Designing a minibinder against FliW

The binder covered a largely hydrophobic surface of FliW, a flagellar assembly factor from Paenibacillus. Aromatic and aliphatic side chains from several loops and strands formed this surface, with a few acidic residues among them. All structures and binding outcomes described here were computed, not measured.

Target sequence: MKITTLFFGEIEVQDSDIVTFTQGVPGFEELTKFTLVQPADSAPFSYFQSVQEGGLTFLVTDPFLFFKDYELSIPDAVQTELNIEKPEDVQVWSVVTVNDDFTKITLNLLAPIIWNVEEQLAKQIILHDSEYNVKHEIVLSEVGEPTQVEG

Starting binder, 92 residues: QRRLRHALSREQFREIRERVREYARERYGIELESIEAELLVMHLLQELNGIPVAPFEPSRRLGGKEFESEEEFRRVYEDLKEFFRELVEEAQ

Here is the predicted structure of the unmutated complex.
Amino acid sequence: MKITTLFFGEIEVQDSDIVTFTQGVPGFEELTKFTLVQPADSAPFSYFQSVQEGGLTFLVTDPFLFFKDYELSIPDAVQTELNIEKPEDVQVWSVVTVNDDFTKITLNLLAPIIWNVEEQLAKQIILHDSEYNVKHEIVLSEVGEPTQVEG
Amino acid sequence: QRRLRHALSREQFREIRERVREYARERYGIELESIEAELLVMHLLQELNGIPVAPFEPSRRLGGKEFESEEEFRRVYEDLKEFFRELVEEAQ
Repeated sequence: MKITTLFFGEIEVQDSDIVTFTQGVPGFEELTKFTLVQPADSAPFSYFQSVQEGGLTFLVTDPFLFFKDYELSIPDAVQTELNIEKPEDVQVWSVVTVNDDFTKITLNLLAPIIWNVEEQLAKQIILHDSEYNVKHEIVLSEVGEPTQVEG
Repeated sequence: QRRLRHALSREQFREIRERVREYARERYGIELESIEAELLVMHLLQELNGIPVAPFEPSRRLGGKEFESEEEFRRVYEDLKEFFRELVEEAQ
């Protein structure tokens, strides 16, 4: 299908590329269908783009690129909800934010997105027993991210 | 999806992002990294289209630039927002 987006123009989305969030995102509970958009000029950042609302997207990244010691256990109830059968079917993504004054780029390590890529099911969960926070600062130059023009 | 009055291609978005980034630097000495500018312009475009976004809270800093007051910050932010709006209208 074709969708019109705020940030990417019109995009073609195959049914196999649609990720279903098993629980609606807070504030947008009726929006459950997303696709991953990865513009070349935004690496290592990607977007979970709503296919239901072309103006809604989440900027995301792989938290392990920035926090090598990041650890999480996926609760059994979540594993059942997402039909997780094998650990290699799971990807973990963190929502990217900027602090209030746009001086720091942060990752929400407290509430990762868990994605079963085989079943195309996802959920944002909260790591209640962790010491993680909703805003963990990252520094792009320390990850070896190209600082050259990418888009 | 006809509710998106100000949708941009990726190329238009990237151009406007860099023009806002340059404007902030030239006019106010505000140095935004590319991803910081990305997030700012995404927020502005969503707000322009009436999409519910978390409120932007006043600060005394933007991109490492410290302001004398929250009032000064708000004036700068509104100027950036107006400049952005003009760019979007030109791209339409």

The binder's N-terminal loop ran along target residues Thr4 to Gly9, and arginines on its first helix paired with target Asp41. Its second helix reached from target Leu6 and Phe7 to Val98 and Ile105, and the following loop lay beside target Asp101 and Phe102. Each trial made substitutions in the parent, the best design up to that point, and was compared with it.

The first trial was L40M+G63W. Binder Leu40, in the second helix, rested on target Phe102, while the loop residue Gly63 only grazed that region. Modelled against the target, the variant showed essentially no change in affinity, and the parent was kept. Met40 found no steady partner, binder Leu62 left Phe102, and Trp63 merely brushed the surface. The large indole probably added little because it was not buried against the target.

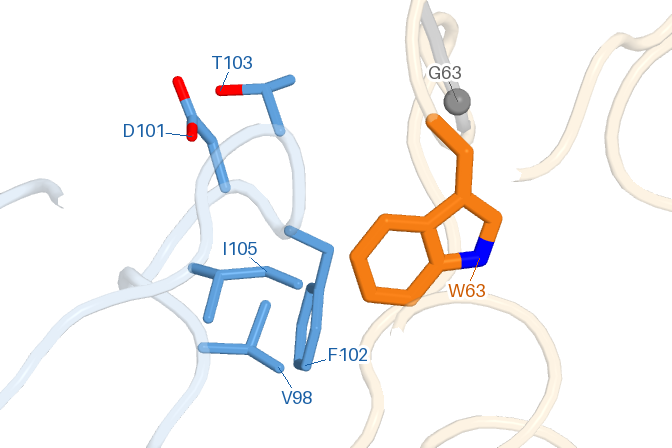
G63W near target Val98, Asp101, Phe102, Thr103 and Ile105, with the old side chain gray, the new one orange and target residues blue. These views use one predicted model apiece and draw its polar contacts as dashes; the text follows the consensus of the predictions, so the two can differ.

Next came L8W+R61H, both in loops. Binder Leu8 made backbone hydrogen bonds with target Leu6 and Gly9, and binder Arg61 lay against target Asp101. With these substitutions in place, predicted binding fell, and both were dropped. His61 still touched Asp101, but Trp8 kept only the bond to Gly9. The bulkier residue may have disturbed the backbone pairing, though losing a positive charge beside an aspartate could also have mattered.

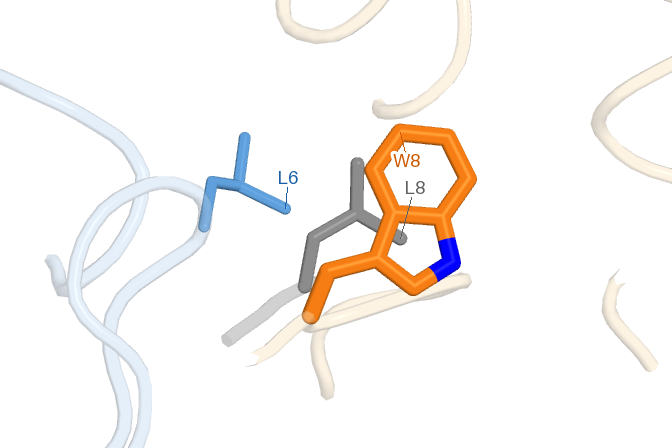
L8W beside target Leu6.

L39V+L45H changed the second helix, where binder Leu39 contacted target Leu59 and Val98, and binder Leu45 contacted target Leu6 and Phe7. Swapping in the pair was expected to make a stronger binder, and the variant became the parent. His45 kept the same partners, while Val39 sat against Val98 and Phe102, as binder Glu36 now did too. The shorter valine perhaps let the helix settle toward these hydrophobic residues, but neither substitution was tested alone.

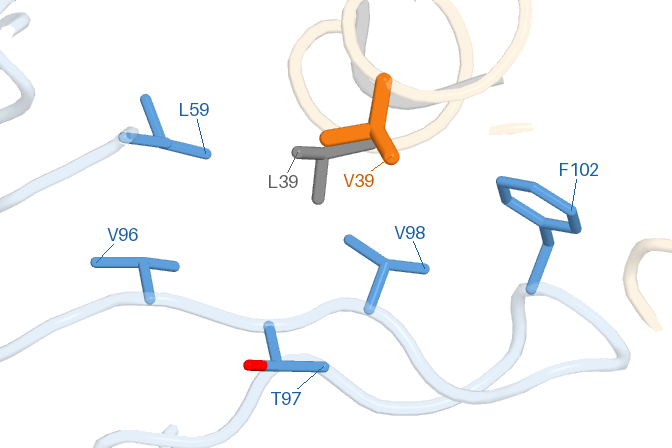
L39V among target Leu59, Val96, Thr97, Val98 and Phe102.

E31R+R60K altered binder loop residues Glu31 and Arg60, neither of which had a steady target contact. The pair was predicted to be neutral for binding, so the parent stayed. The new side chains were equally detached, which probably explained why even a charge reversal was tolerated.

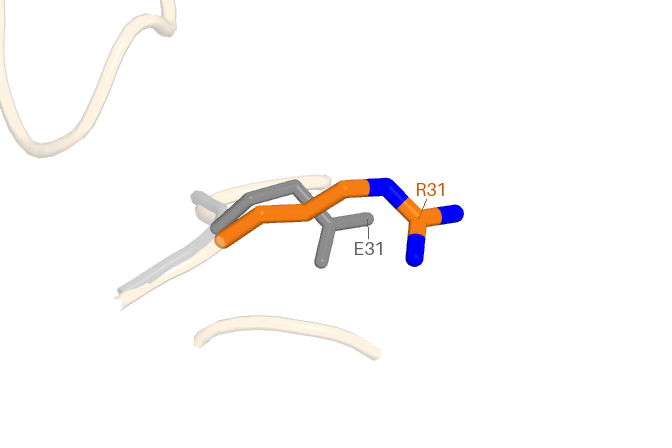
E31R, with no target residue close enough to be drawn.

H45W+Q46F replaced neighbors in the second helix. Binder His45 lay on target Leu6 and Phe7, and binder Gln46 touched Phe7 and hydrogen-bonded to the backbone of target Gly55. The variant was a far weaker predicted hit than the parent and was discarded. The binder took a different pose, with Trp45 on target Val98, Phe102 and Ile105, and Phe46 on target Leu59 and Val96 to Val98. The large rings probably did not fit the original site, and phenylalanine could not replace the glutamine's hydrogen bond.

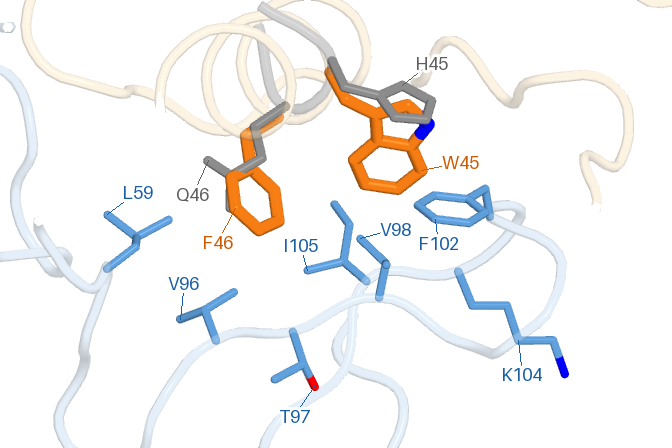
H45W+Q46F, with the old binder laid onto the new pose, near target Leu59, Val96, Thr97, Val98, Phe102, Lys104 and Ile105.

In Q1S+R10Y, the outgoing binder Gln1 had only skimmed target Gln52 and Glu53, whereas Arg10, in the first helix, lay along target Phe8 and Pro39 and formed a salt bridge with target Asp41. The calculation gave a loss in affinity, and the parent was retained. Ser1 just brushed target Thr4. Tyr10 preserved the packing but offered Asp41 only a hydrogen bond, and binder Arg17 also lost its salt bridge there. A neutral hydroxyl was probably a poorer partner for the carboxylate than arginine.

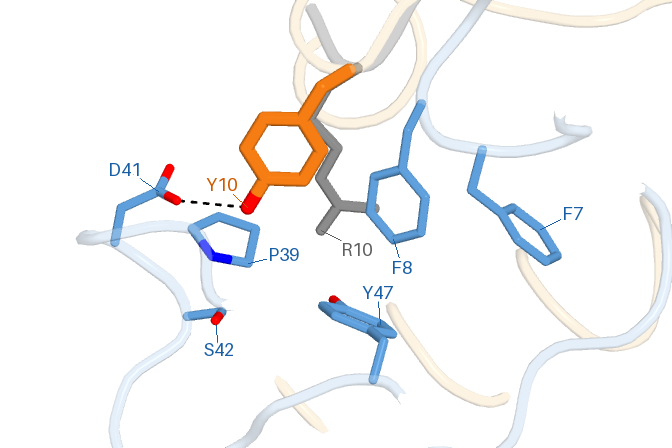
R10Y among target Phe7, Phe8, Pro39, Asp41, Ser42 and Tyr47.

R14K+E36P+L40I involved both helices. Binder Arg14 was paired with target Asp41, Glu36 touched target Val98 and Phe102, and Leu40 touched Phe102. With this set in place, modelled binding dropped, and nothing was carried forward. Each new residue kept its predecessor's partners, yet binder Arg10 and Arg17 both lost their salt bridges to Asp41. Either the change to lysine or the proline near the start of the second helix might have shifted the fit.

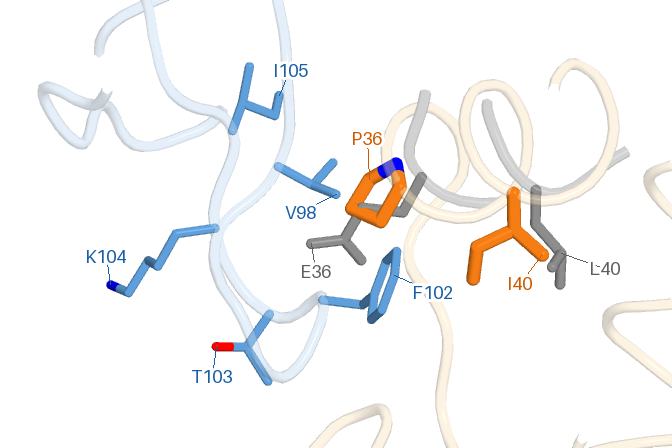
E36P+L40I beside target Val98, Phe102, Thr103, Lys104 and Ile105.

R10Y+H45F+R61K followed. Binder Arg10 and Arg61 formed salt bridges with target Asp41 and Asp101, respectively, and His45 covered target Leu6 and Phe7. Making these swaps was predicted to leave a weaker binder, so they were not kept. Phe45 held the same partners, and Tyr10 made a backbone hydrogen bond with Phe7. Neither Tyr10 nor Lys61 formed a salt bridge, however, and the lost charge pairing was a plausible cause.

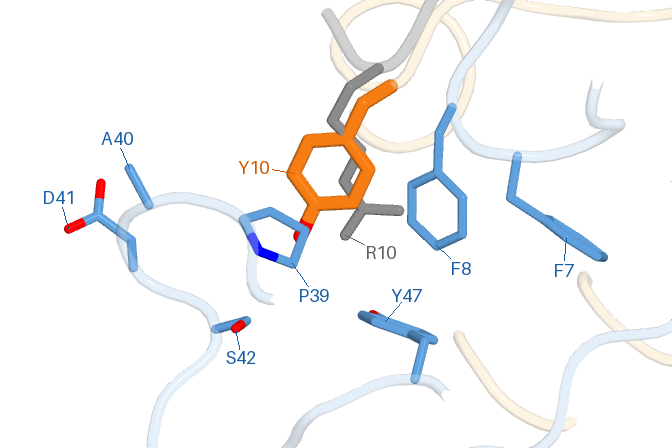
R10Y near target Phe7, Phe8, Pro39, Ala40, Asp41, Ser42 and Tyr47.

Q1F+I51T+E57P lay outside the helices. Binder Gln1 was at the fringe of the interface, Ile51 leaned on target Gly55 and Leu56, and Glu57 touched target Asp100. The combination was predicted to be highly detrimental and was set aside. Phe1 had no steady contact, Thr51 only grazed target Leu6 and Gly55, and Pro57 stayed by Asp100. The smaller, more polar threonine apparently gave up useful packing, although the exposed phenylalanine or the rigid proline could have contributed.

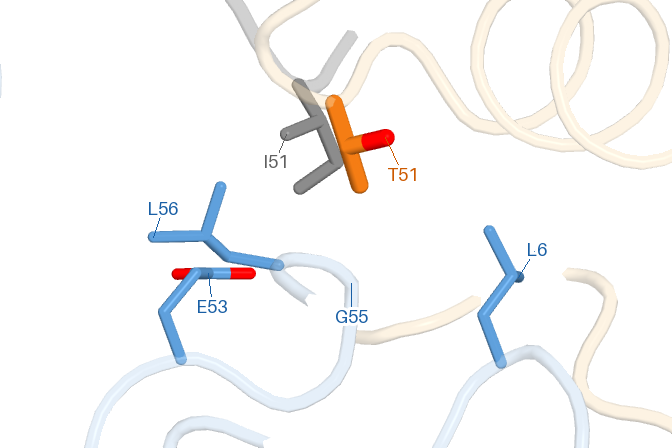
I51T beside target Leu6, Glu53, Gly55 and Leu56.

L32A+I35T+G63A came next. Binder Leu32 brushed target Phe102, Ile35 in the second helix nestled among target Phe45, Leu59 and Ile105, and Gly63 made a backbone hydrogen bond with target Asp101. The variant was a much weaker hit than the parent in the prediction and was rejected. It could not be placed reliably on the target, so no new contacts could be read. A hydroxyl in the hydrophobic site of Ile35 was a reasonable suspect, but was not tested separately.

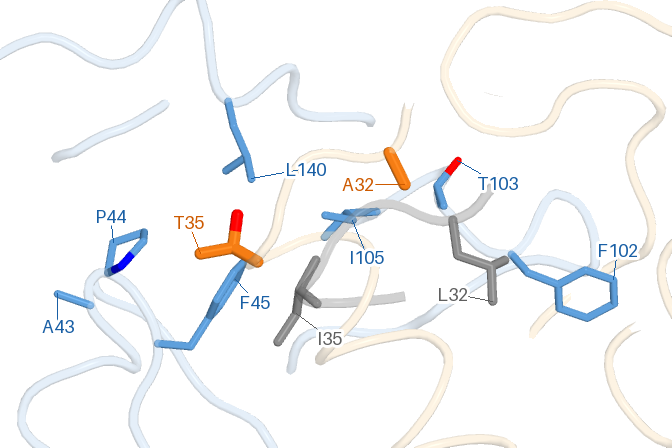
L32A+I35T near target Ala43, Pro44, Phe45, Phe102, Thr103, Ile105 and Leu140.

R17M+V39G+L62R removed binder Arg17, which paired with target Asp41, Val39, which sat on target Val98 and Phe102, and Leu62, which also touched Phe102. The modelled result was a large loss in affinity, and the parent stood. Met17 had no steady contact, Gly39 scarcely reached Val98, and Arg62 only skimmed target Asp101. Stripping hydrophobic cover from Val98 and Phe102 was probably costly, and glycine also tends to destabilize helices.

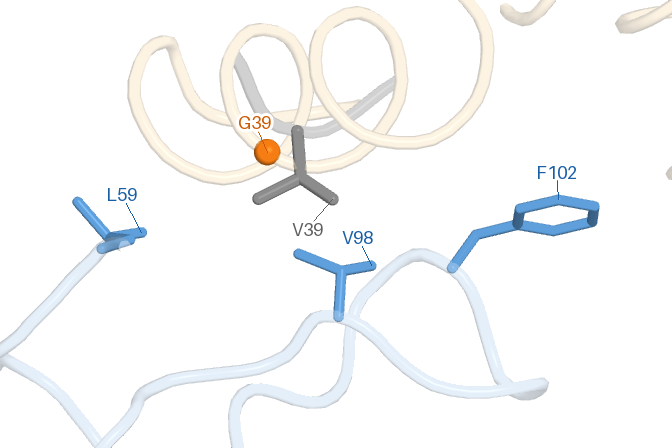
V39G beside target Leu59, Val98 and Phe102.

Q1F+L40Y put aromatic rings in place of binder Gln1, loosely near target Gln52 and Glu53, and Leu40, on target Phe102. With both present, predicted binding fell sharply, and the variant was discarded. No dependable pose emerged, so contacts could not explain the result. Since methionine had been tolerated at position 40, a rigid ring may have been too bulky there, but Q1F was again part of a large loss.

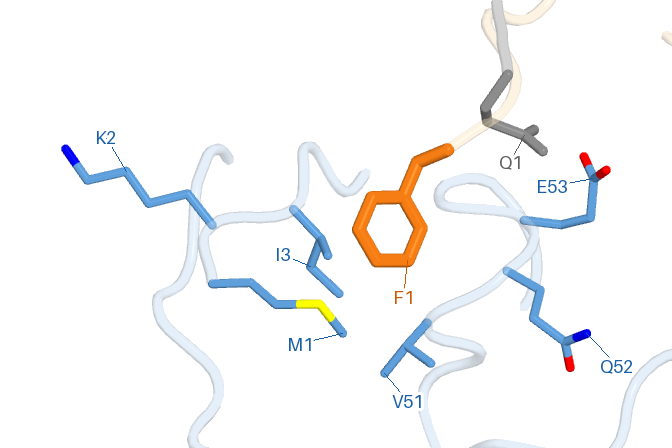
Q1F near target Met1, Lys2, Ile3, Val51, Gln52 and Glu53.

R10L+E36P+M42P replaced binder Arg10, a partner of target Asp41, Glu36, on target Val98 and Phe102, and Met42, on target Phe7 and Tyr47. These swaps were expected to leave a far weaker binder and were not adopted. The complex again had no reliable arrangement. Leucine cannot form a salt bridge, and proline lacks the backbone NH needed within a helix, so Pro42 may have distorted the main binding helix.

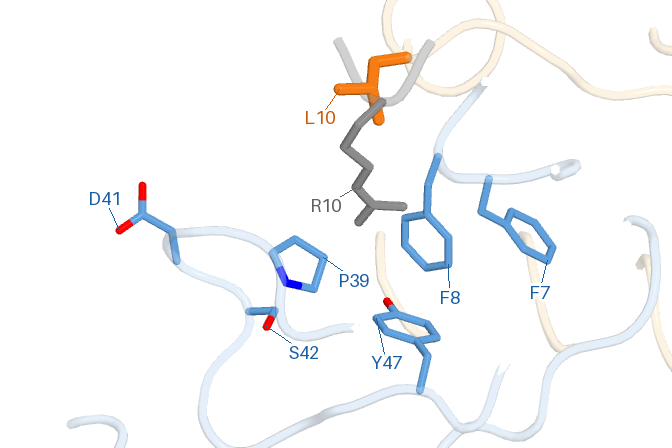
R10L among target Phe7, Phe8, Pro39, Asp41, Ser42 and Tyr47.

E36I+F56V+L62F changed three binder residues that touched target Phe102, with Glu36 also reaching target Val98. The set was predicted to be beneficial, and it became the parent. Val56 and Phe62 remained on Phe102, while Ile36 extended its contacts to target Thr103, Lys104 and Ile105. A branched hydrocarbon probably suited this largely nonpolar patch better than a carboxylate, though the credit belonged to the set. The gain came even though binder Arg17 lost its salt bridge to target Asp41.

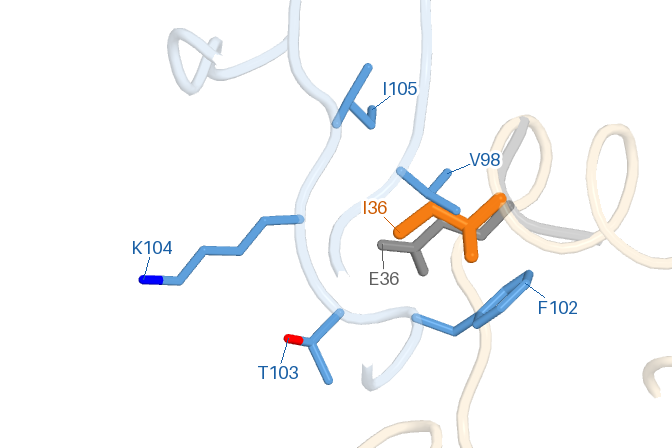
E36I against target Val98, Phe102, Thr103, Lys104 and Ile105.

In A7V+Q46I, the outgoing binder Ala7 had lightly touched target Thr4 to Leu6, and Gln46 had contacted target Phe7 and the backbone of Gly55. The variant was a weaker predicted hit than the parent, which was retained. Val7 gained packing on target Thr4 and Gly9, but binder Leu8 lost its backbone bond to Leu6. Ile46 stayed on Phe7 without bonding to Gly55. The added hydrophobic contact apparently did not repay the lost hydrogen bonds.

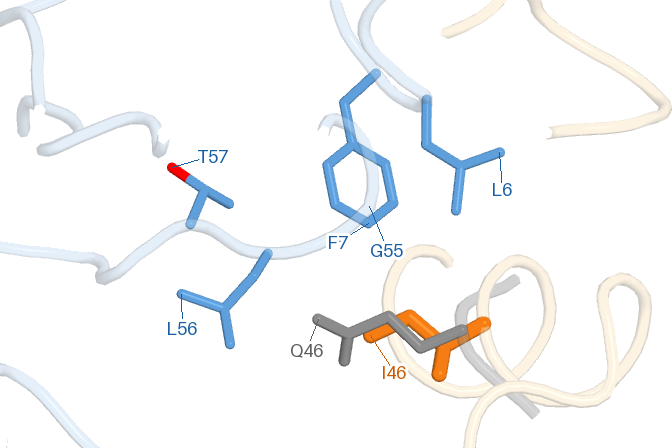
Q46I beside target Leu6, Phe7, Gly55, Leu56 and Thr57.

L4F+F13Y enlarged binder Leu4, which lay in the N-terminal loop against target Thr4, Thr5, Leu6 and Gly54, and Phe13, which met target Phe7 from the first helix. The model indicated a loss in affinity, and the pair was dropped. Tyr13 stayed on Phe7, Phe4 additionally reached target Gly55, and binder Arg2 gained a salt bridge with target Glu53. These contacts did not explain the loss.

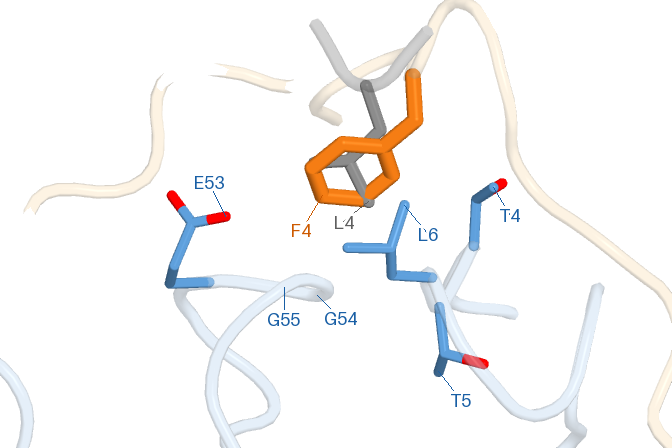
L4F near target Thr4, Thr5, Leu6, Glu53, Gly54 and Gly55.

L4F+S59G again replaced binder Leu4 at that site, along with Ser59, a loop residue with no steady target contact. With these in place, predicted binding declined, and the parent remained. Gly59 stayed clear of the target, while Phe4 gained target Gly55 and lost Thr5. Because both variants containing L4F fared worse, leucine probably fitted better, although loop flexibility from Gly59 could not be excluded.

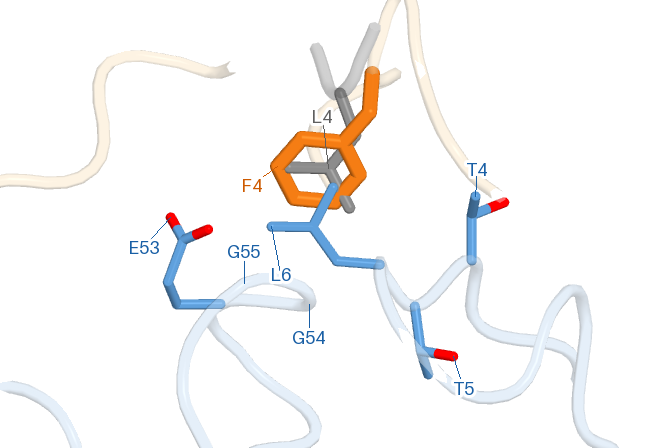
L4F with target Thr4, Thr5, Leu6, Glu53, Gly54 and Gly55.

The best design overall carried E36I+L39V+L45H+F56V+L62F. It had a confidently modelled interface and was predicted to bind far better than the starting binder.

Final binder: QRRLRHALSREQFREIRERVREYARERYGIELESIIAEVLVMHLHQELNGIPVAPVEPSRRFGGKEFESEEEFRRVYEDLKEFFRELVEEAQ

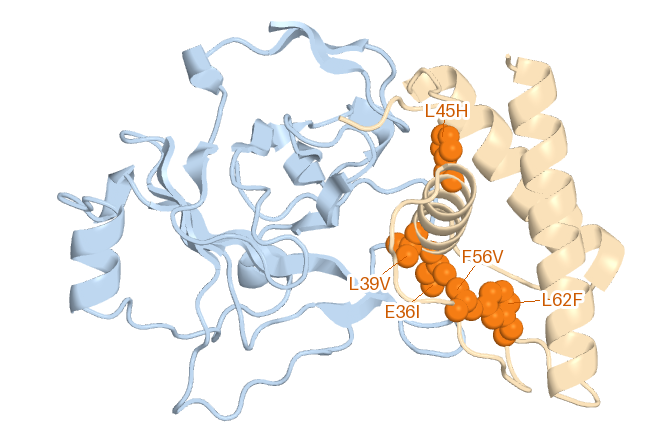
The final complex, with the target pale blue, the binder pale orange and the side chains that differ from the start as orange spheres.

Since substitutions always came in groups, preferences at single positions remained inferences. The predictions favored aliphatic side chains at binder positions 35, 36, 39 and 40, facing the target patch of Phe45, Val98, Phe102 and Ile105, with Val56 and Phe62 also covering Phe102. Around target Leu6, Phe7 and Gly55, they favored the binder's Leu4, Met42, His45 and Ile51 over the replacements tried.

The favored polar contacts were binder Arg10 and Arg14 with target Asp41, binder Gln46 with the backbone of target Gly55, and the backbone pairing of binder Leu8 with target Leu6 and Gly9. The salt bridge from binder Arg17 appeared dispensable. The predictions argued against proline or glycine in the second helix, threonine at binder positions 35 and 51, and larger aromatic rings at positions 1, 4, 8, 40, 45 and 46. Overall, they favored close-fitting hydrophobic side chains that left these salt bridges and hydrogen bonds intact.